Binder variants against an Acidobacteriota MPN domain-containing protein

The binder covers one helix of the target, an MPN domain-containing protein from unclassified Acidobacteriota, along with nearby loops and a strand. This surface mixes aromatic and charged side chains.

Target sequence: MKNSSTGIRVARAAIDAVVAHARAAAPDECCGLLIGTTDDIVAARPAWNAADDARRRYVVDPKDHFDGRRDARARGLEVVGFYHSHPRSPAAPSETDRAEASYDDYLYLIVGLAAEPPQVACFRLERGNFLEVPFVTVA

Starting binder, 78 residues: MAIKDIKKELKKARTLDELEIVFEHIVDYFDEHPSKKNARKLLKILTKLAKIFKKLGDEEGREFVKYYMRKLTKFINQ

A model of the two together, with the target as the first chain:
Amino acid sequence: MKNSSTGIRVARAAIDAVVAHARAAAPDECCGLLIGTTDDIVAARPAWNAADDARRRYVVDPKDHFDGRRDARARGLEVVGFYHSHPRSPAAPSETDRAEASYDDYLYLIVGLAAEPPQVACFRLERGNFLEVPFVTVA
Amino acid sequence: MAIKDIKKELKKARTLDELEIVFEHIVDYFDEHPSKKNARKLLKILTKLAKIFKKLGDEEGREFVKYYMRKLTKFINQ
């Protein structure tokens, strides 16, 4: 039986935008929306990190989330997930990420700035578990 | 915009776009006027909004409204 481990396609421009946002926000975590379809991330849309402690966690601003849903719908797309950054740790779900993630079937793209060049990894939340999803970058 | 205006907007809203705009006006209002009294009034509107998202089958929208409701509830209890 196949599950979320099937690979996805991510636009180069989306990766570049996520990395740029992560660098600009450091030492705070940045976050935002992944726009696309089930197996394609075509754009990244920055969001305000509404967390009380943005250095160690993220909360996608609720207004930005709904703005993103409307913008995606107008383009025939959808919000397929979130991205966020780890300014000082690897691109892997932290204990906080695991405890607070609640959008099953969303993709979660994580940028780790502990390495140069930044590490980028993608996960799908399935029944409360993060499963790493391989991706290829496309033009 | 007053809370009574937001209530009227909700009664008239018929599309997902309009419902999401009502939510945004609630967030904007609370950002400008943070108080326990206003949080309680806005929670009543948010409860109705969550029910509408449920009726439309928009579970993602419903869950996000409920998340914001929890934020306001925490504000009231502090």

The target helix presents P62, K63, H65, F66, D67, R69, R70 and R73, with V59, Y103 and Y106 alongside, and the binder meets it mainly with helices 2 and 4. All structures and binding outcomes here are computed predictions rather than measurements. Each variant is built on and compared with the reference, the best design so far. Replacements are always in the binder.

1. With E to D at position 24 and E to K at position 59, modelled binding moves sharply upward from the start. The shorter D24 keeps the salt bridge to target R70 and stays near the like charge of target D67. Position 59 has no steady target contact before or after, though binder E60 gains a salt bridge to target R69. Neither replacement can be credited alone, and both enter the reference.

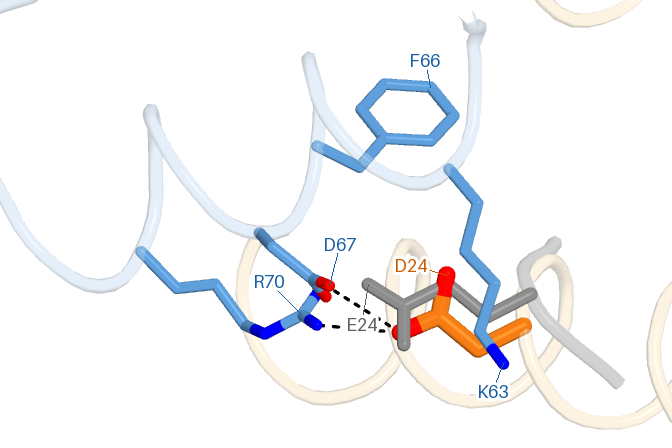
E to D at position 24 beside target K63, F66, D67 and R70, with the old side chain gray, the new one orange and target residues blue. Each close-up shows one of several predicted models, with close polar atoms joined by dashes; only those that persist from model to model count as bonds in the text.

2. Introducing E to M at position 20 and D to F at position 28 greatly decreases predicted affinity. In the reference, these helix 2 acids form salt bridges, E20 with target R69, R70 and R73, and D28 with target K63. The variant has no reliable placement, plausibly because nonpolar side chains leave those charges unpaired.

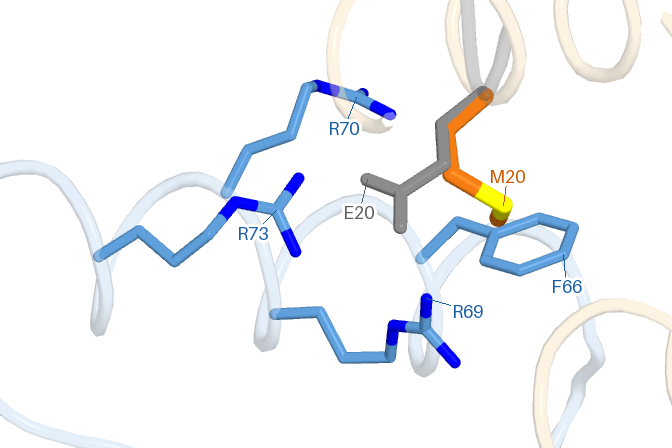
E to M at position 20, overlaid on the reference pose, with target F66, R69, R70 and R73.

3. Swapped into the reference, F to Y at position 53 and Y to H at position 67 severely impair computed binding. Binder F53 had rested against target F66, and binder Y67 against target V59 and P62. More polar rings may suit these nonpolar partners poorly, but the new pose is too uncertain to tell.

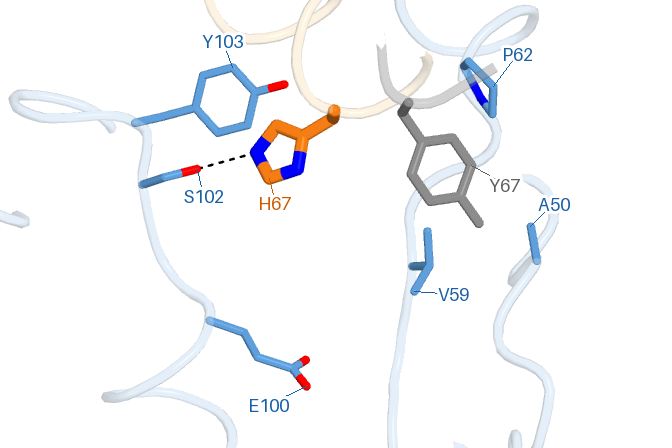
Y to H at position 67, near target A50, V59, P62 and Y103.

4. The variant with F to R at position 23 and Y to Q at position 67 is expected to bind far less avidly than the reference. The original F23 covers target P62 and F66, so both replacements put polar chains where rings met hydrophobic surface. That may be why no dependable pose emerges.

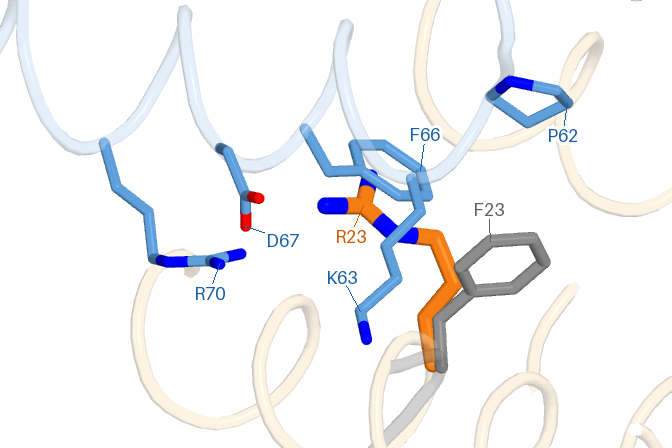
F to R at position 23, overlaid on the reference pose, with target P62, K63 and F66.

5. After E to W at position 60 and F to S at position 64, predicted binding moves upward. On helix 4, W60 gives up the salt bridge to target R69 and the hydrogen bond to Y106, but adds packing on target H65, V79, G81 and F82. Binder S64 covers less surface than the ring did, yet still touches target P62 and F66 and forms a hydrogen bond to H65. The pair is carried forward, with their separate effects unresolved here.

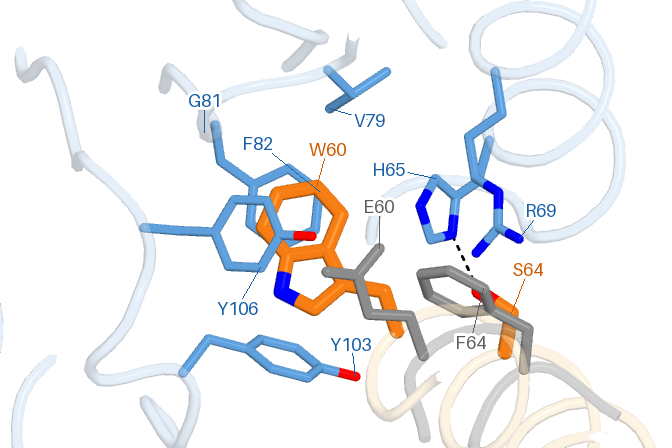
E to W at position 60 and F to S at position 64, with target H65, R69, F82, Y103 and Y106.

6. Introducing F to A at position 23 and Y to F at position 67 leaves computed affinity about unchanged. Binder A23 keeps target F66 but loses P62. Binder F67 retains its packing while dropping a hydrogen bond to the backbone of target A50. Gains elsewhere, including a salt bridge from binder K59 to target D105, may offset the losses. The reference stands.

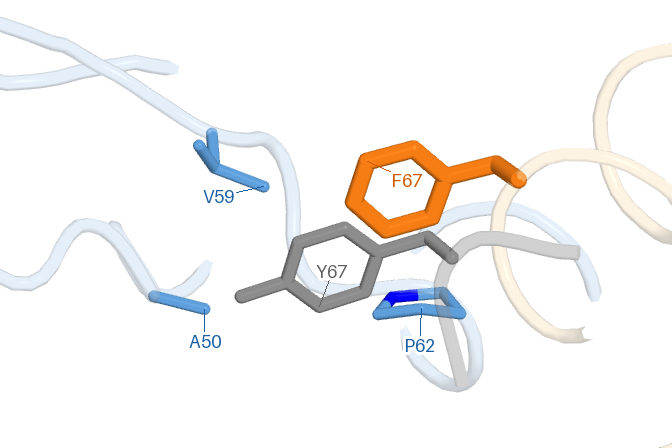
Y to F at position 67, with target A50, V59 and P62.

7. Together, E to R at position 20 and K to A at position 74 strongly impair modelled binding. The first sets a positive charge where glutamate faced the target's arginines, and the second removes a salt bridge to target D52. Repulsion is a likely contributor, although there is no trustworthy pose to inspect.

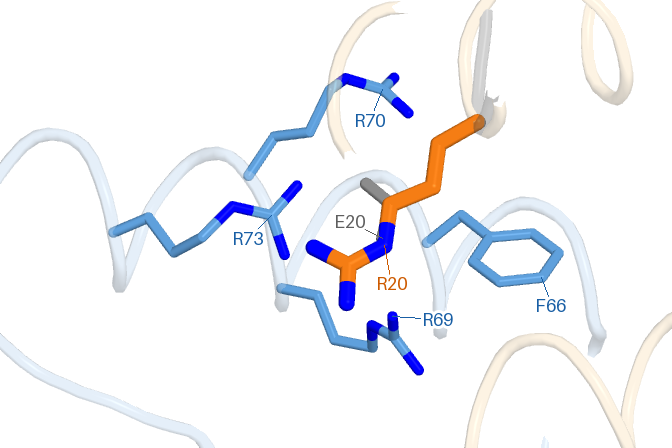
E to R at position 20, overlaid on the reference pose, with target F66, R69, R70 and R73.

8. The variant with F to I at position 23 is predicted to bind less avidly than the reference. Isoleucine touches target F66 but no longer P62, and binder F53 also loses target F66. The same losses accompany alanine in variant 6 with no net penalty, so they do not by themselves explain this result.

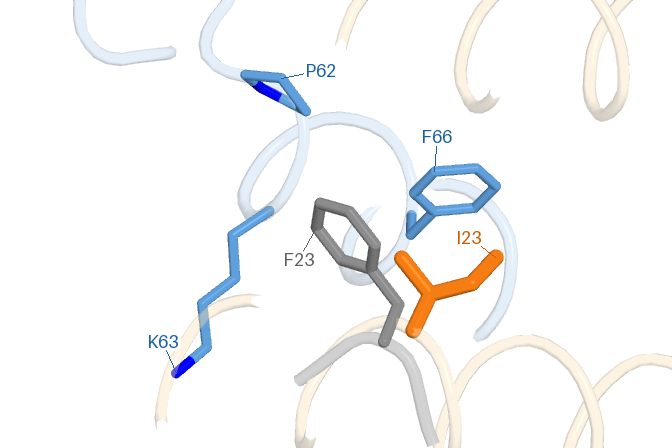
F to I at position 23, with target P62, K63 and F66.

9. With E to V at position 20, modelled binding moves downward. The binder takes a different pose, in which V20 touches only target R69 and the salt bridges from this position are gone. This lone replacement suggests that the carboxylate helps hold helix 2 against the target's arginines.

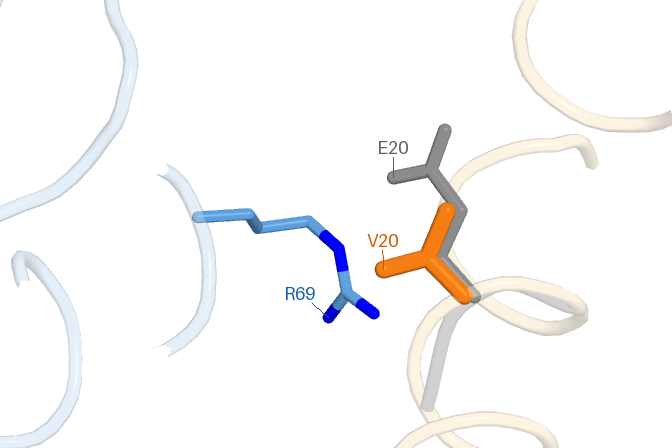
E to V at position 20 beside target R69, with the old binder overlaid on the new pose.

10. Introducing D to W at position 58 and K to I at position 59 greatly lowers predicted affinity. In the reference, loop residue D58 pairs with target R69, while binder K59 lies against target Y103 and hydrogen bonds to the S102 backbone. Bulky hydrophobic side chains may disrupt this polar arrangement, and the variant cannot be placed with confidence.

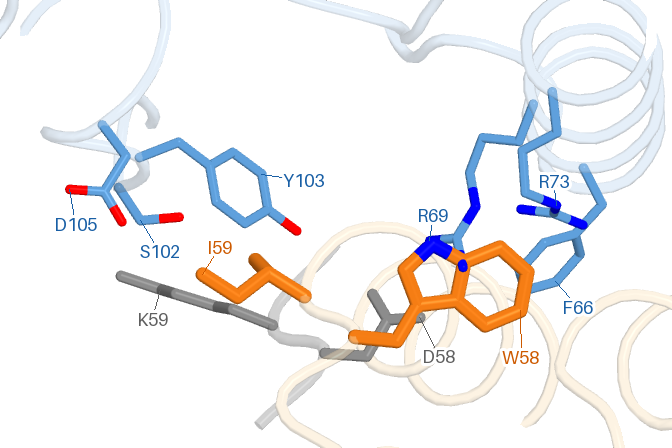
D to W at position 58 and K to I at position 59, overlaid on the reference pose, with target R69, S102 and Y103.

11. Swapped into the reference, G to I at position 61 badly impairs computed binding. The glycine only grazes target H65, F66 and R69. Isoleucine presses on the latter two, but binder E20, F53 and W60 lose packing on target R69, F66 and H65 respectively. The added bulk probably wedges apart surfaces that fit closely.

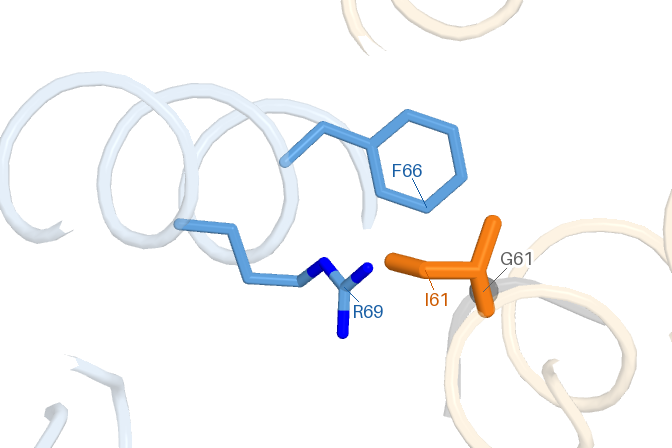
G to I at position 61, with target F66 and R69.

12. The variant with E to K at position 20 and K to H at position 74 is expected to bind much less avidly. No convincing pose results. As in variant 7, a positive charge replaces the acid facing the target's arginines, and a mostly neutral histidine is probably a weaker partner than lysine for target D52.

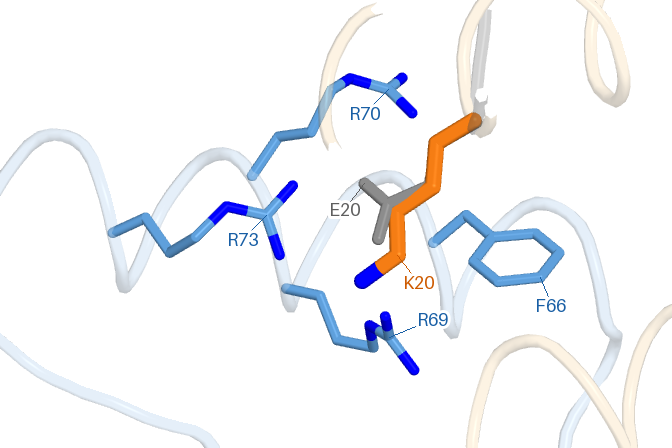
E to K at position 20, overlaid on the reference pose, with target F66, R69, R70 and R73.

13. After W to E at position 60, predicted binding rises, and the variant becomes the reference. Glutamate keeps only the packing on target Y103 and Y106, but binder E63 and S64 gain hydrogen bonds to target S102 and Y103 respectively, which may outweigh the lost surface. This design differs from variant 1 only by S64, so the gain in variant 5 appears to come from serine rather than tryptophan.

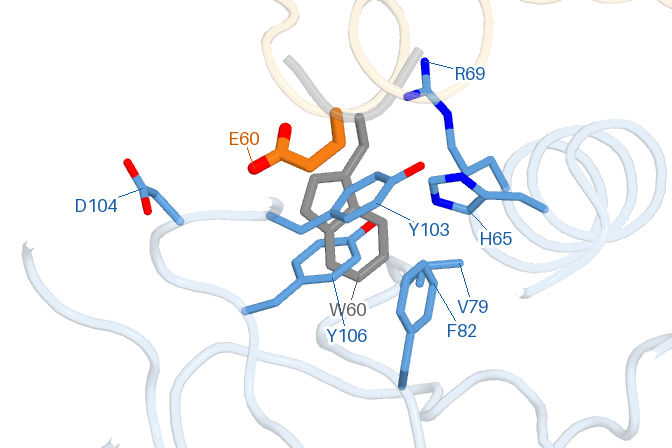
W to E at position 60, with target H65, R69, F82, Y103 and Y106.

14. Introducing Y to W at position 67 leaves modelled affinity roughly unchanged. The larger ring still lies on target V59 and P62 and also reaches A50, without evident benefit. Tyrosine stays in the reference.

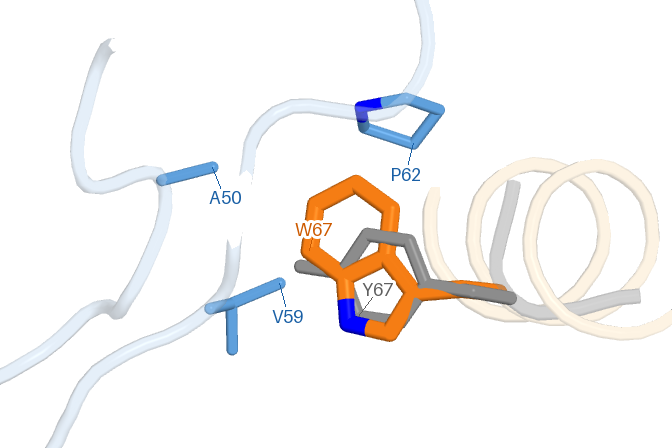
Y to W at position 67, with target A50, V59 and P62.

15. Combined, D to E at position 24 and S to H at position 64 sharply weaken predicted binding. Binder E24 has the same partners as aspartate. Binder H64 keeps the hydrogen bond to target H65 and adds packing on P62, but loses the bond to target Y103. Binder E20 also stops packing on target R69. A preference for a small residue at 64 would fit, though either replacement could be responsible.

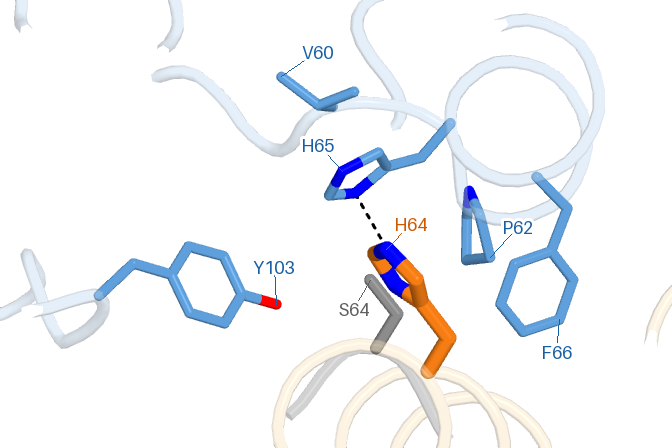
S to H at position 64, with target P62, H65, F66 and Y103.

16. The variant with Y to F at position 67 is expected to bind about as well as the reference. Phenylalanine keeps target V59 and P62 and adds A50, suggesting that the hydroxyl is dispensable. Binder E63 and S64 lose their hydrogen bonds to target S102 and Y103, while binder K59 picks up contacts with both. The reference is retained.

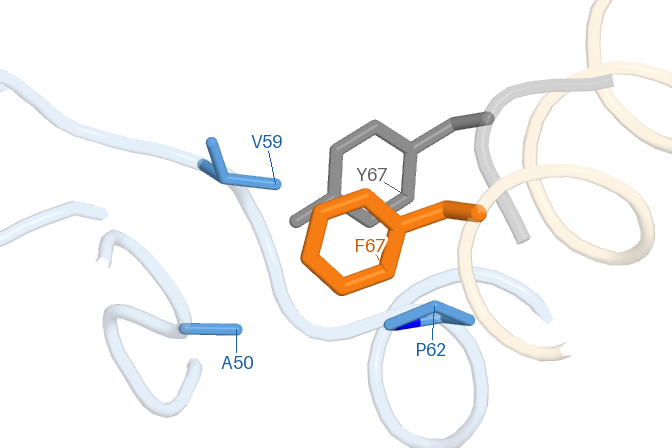
Y to F at position 67, with target A50, V59 and P62.

The best design overall is variant 13, predicted to bind far better than the start and modelled with a confident interface. It carries E to D at position 24, E to K at position 59 and F to S at position 64.

Final binder: MAIKDIKKELKKARTLDELEIVFDHIVDYFDEHPSKKNARKLLKILTKLAKIFKKLGDKEGRESVKYYMRKLTKFINQ

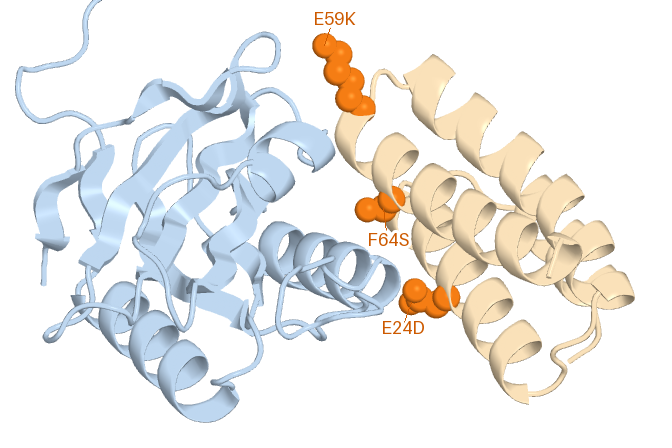
The final complex, with the target pale blue, the binder pale orange and side chains that differ from the start as orange spheres.

The predictions favor a binder that meets target K63, R69, R70 and R73 with acids. Binder E20 has the clearest support, with D17, D24, D28 and D58 supplying further salt bridges. D24 and K59 are favored as a pair. Binder F23, F53 and V65 surround target F66, while Y, F and W serve about equally at binder position 67, over target V59 and P62. Where helix 4 passes target H65 and F66, the models prefer small residues, glycine at 61 and serine at 64, and they favor glutamate over tryptophan at 60. They argue against nonpolar or positive residues at 20, isoleucine at 23 and bulk at 61. On the evidence of paired replacements only, they also disfavor hydrophobic residues at 28, 58 and 59, and histidine or glutamine at 67.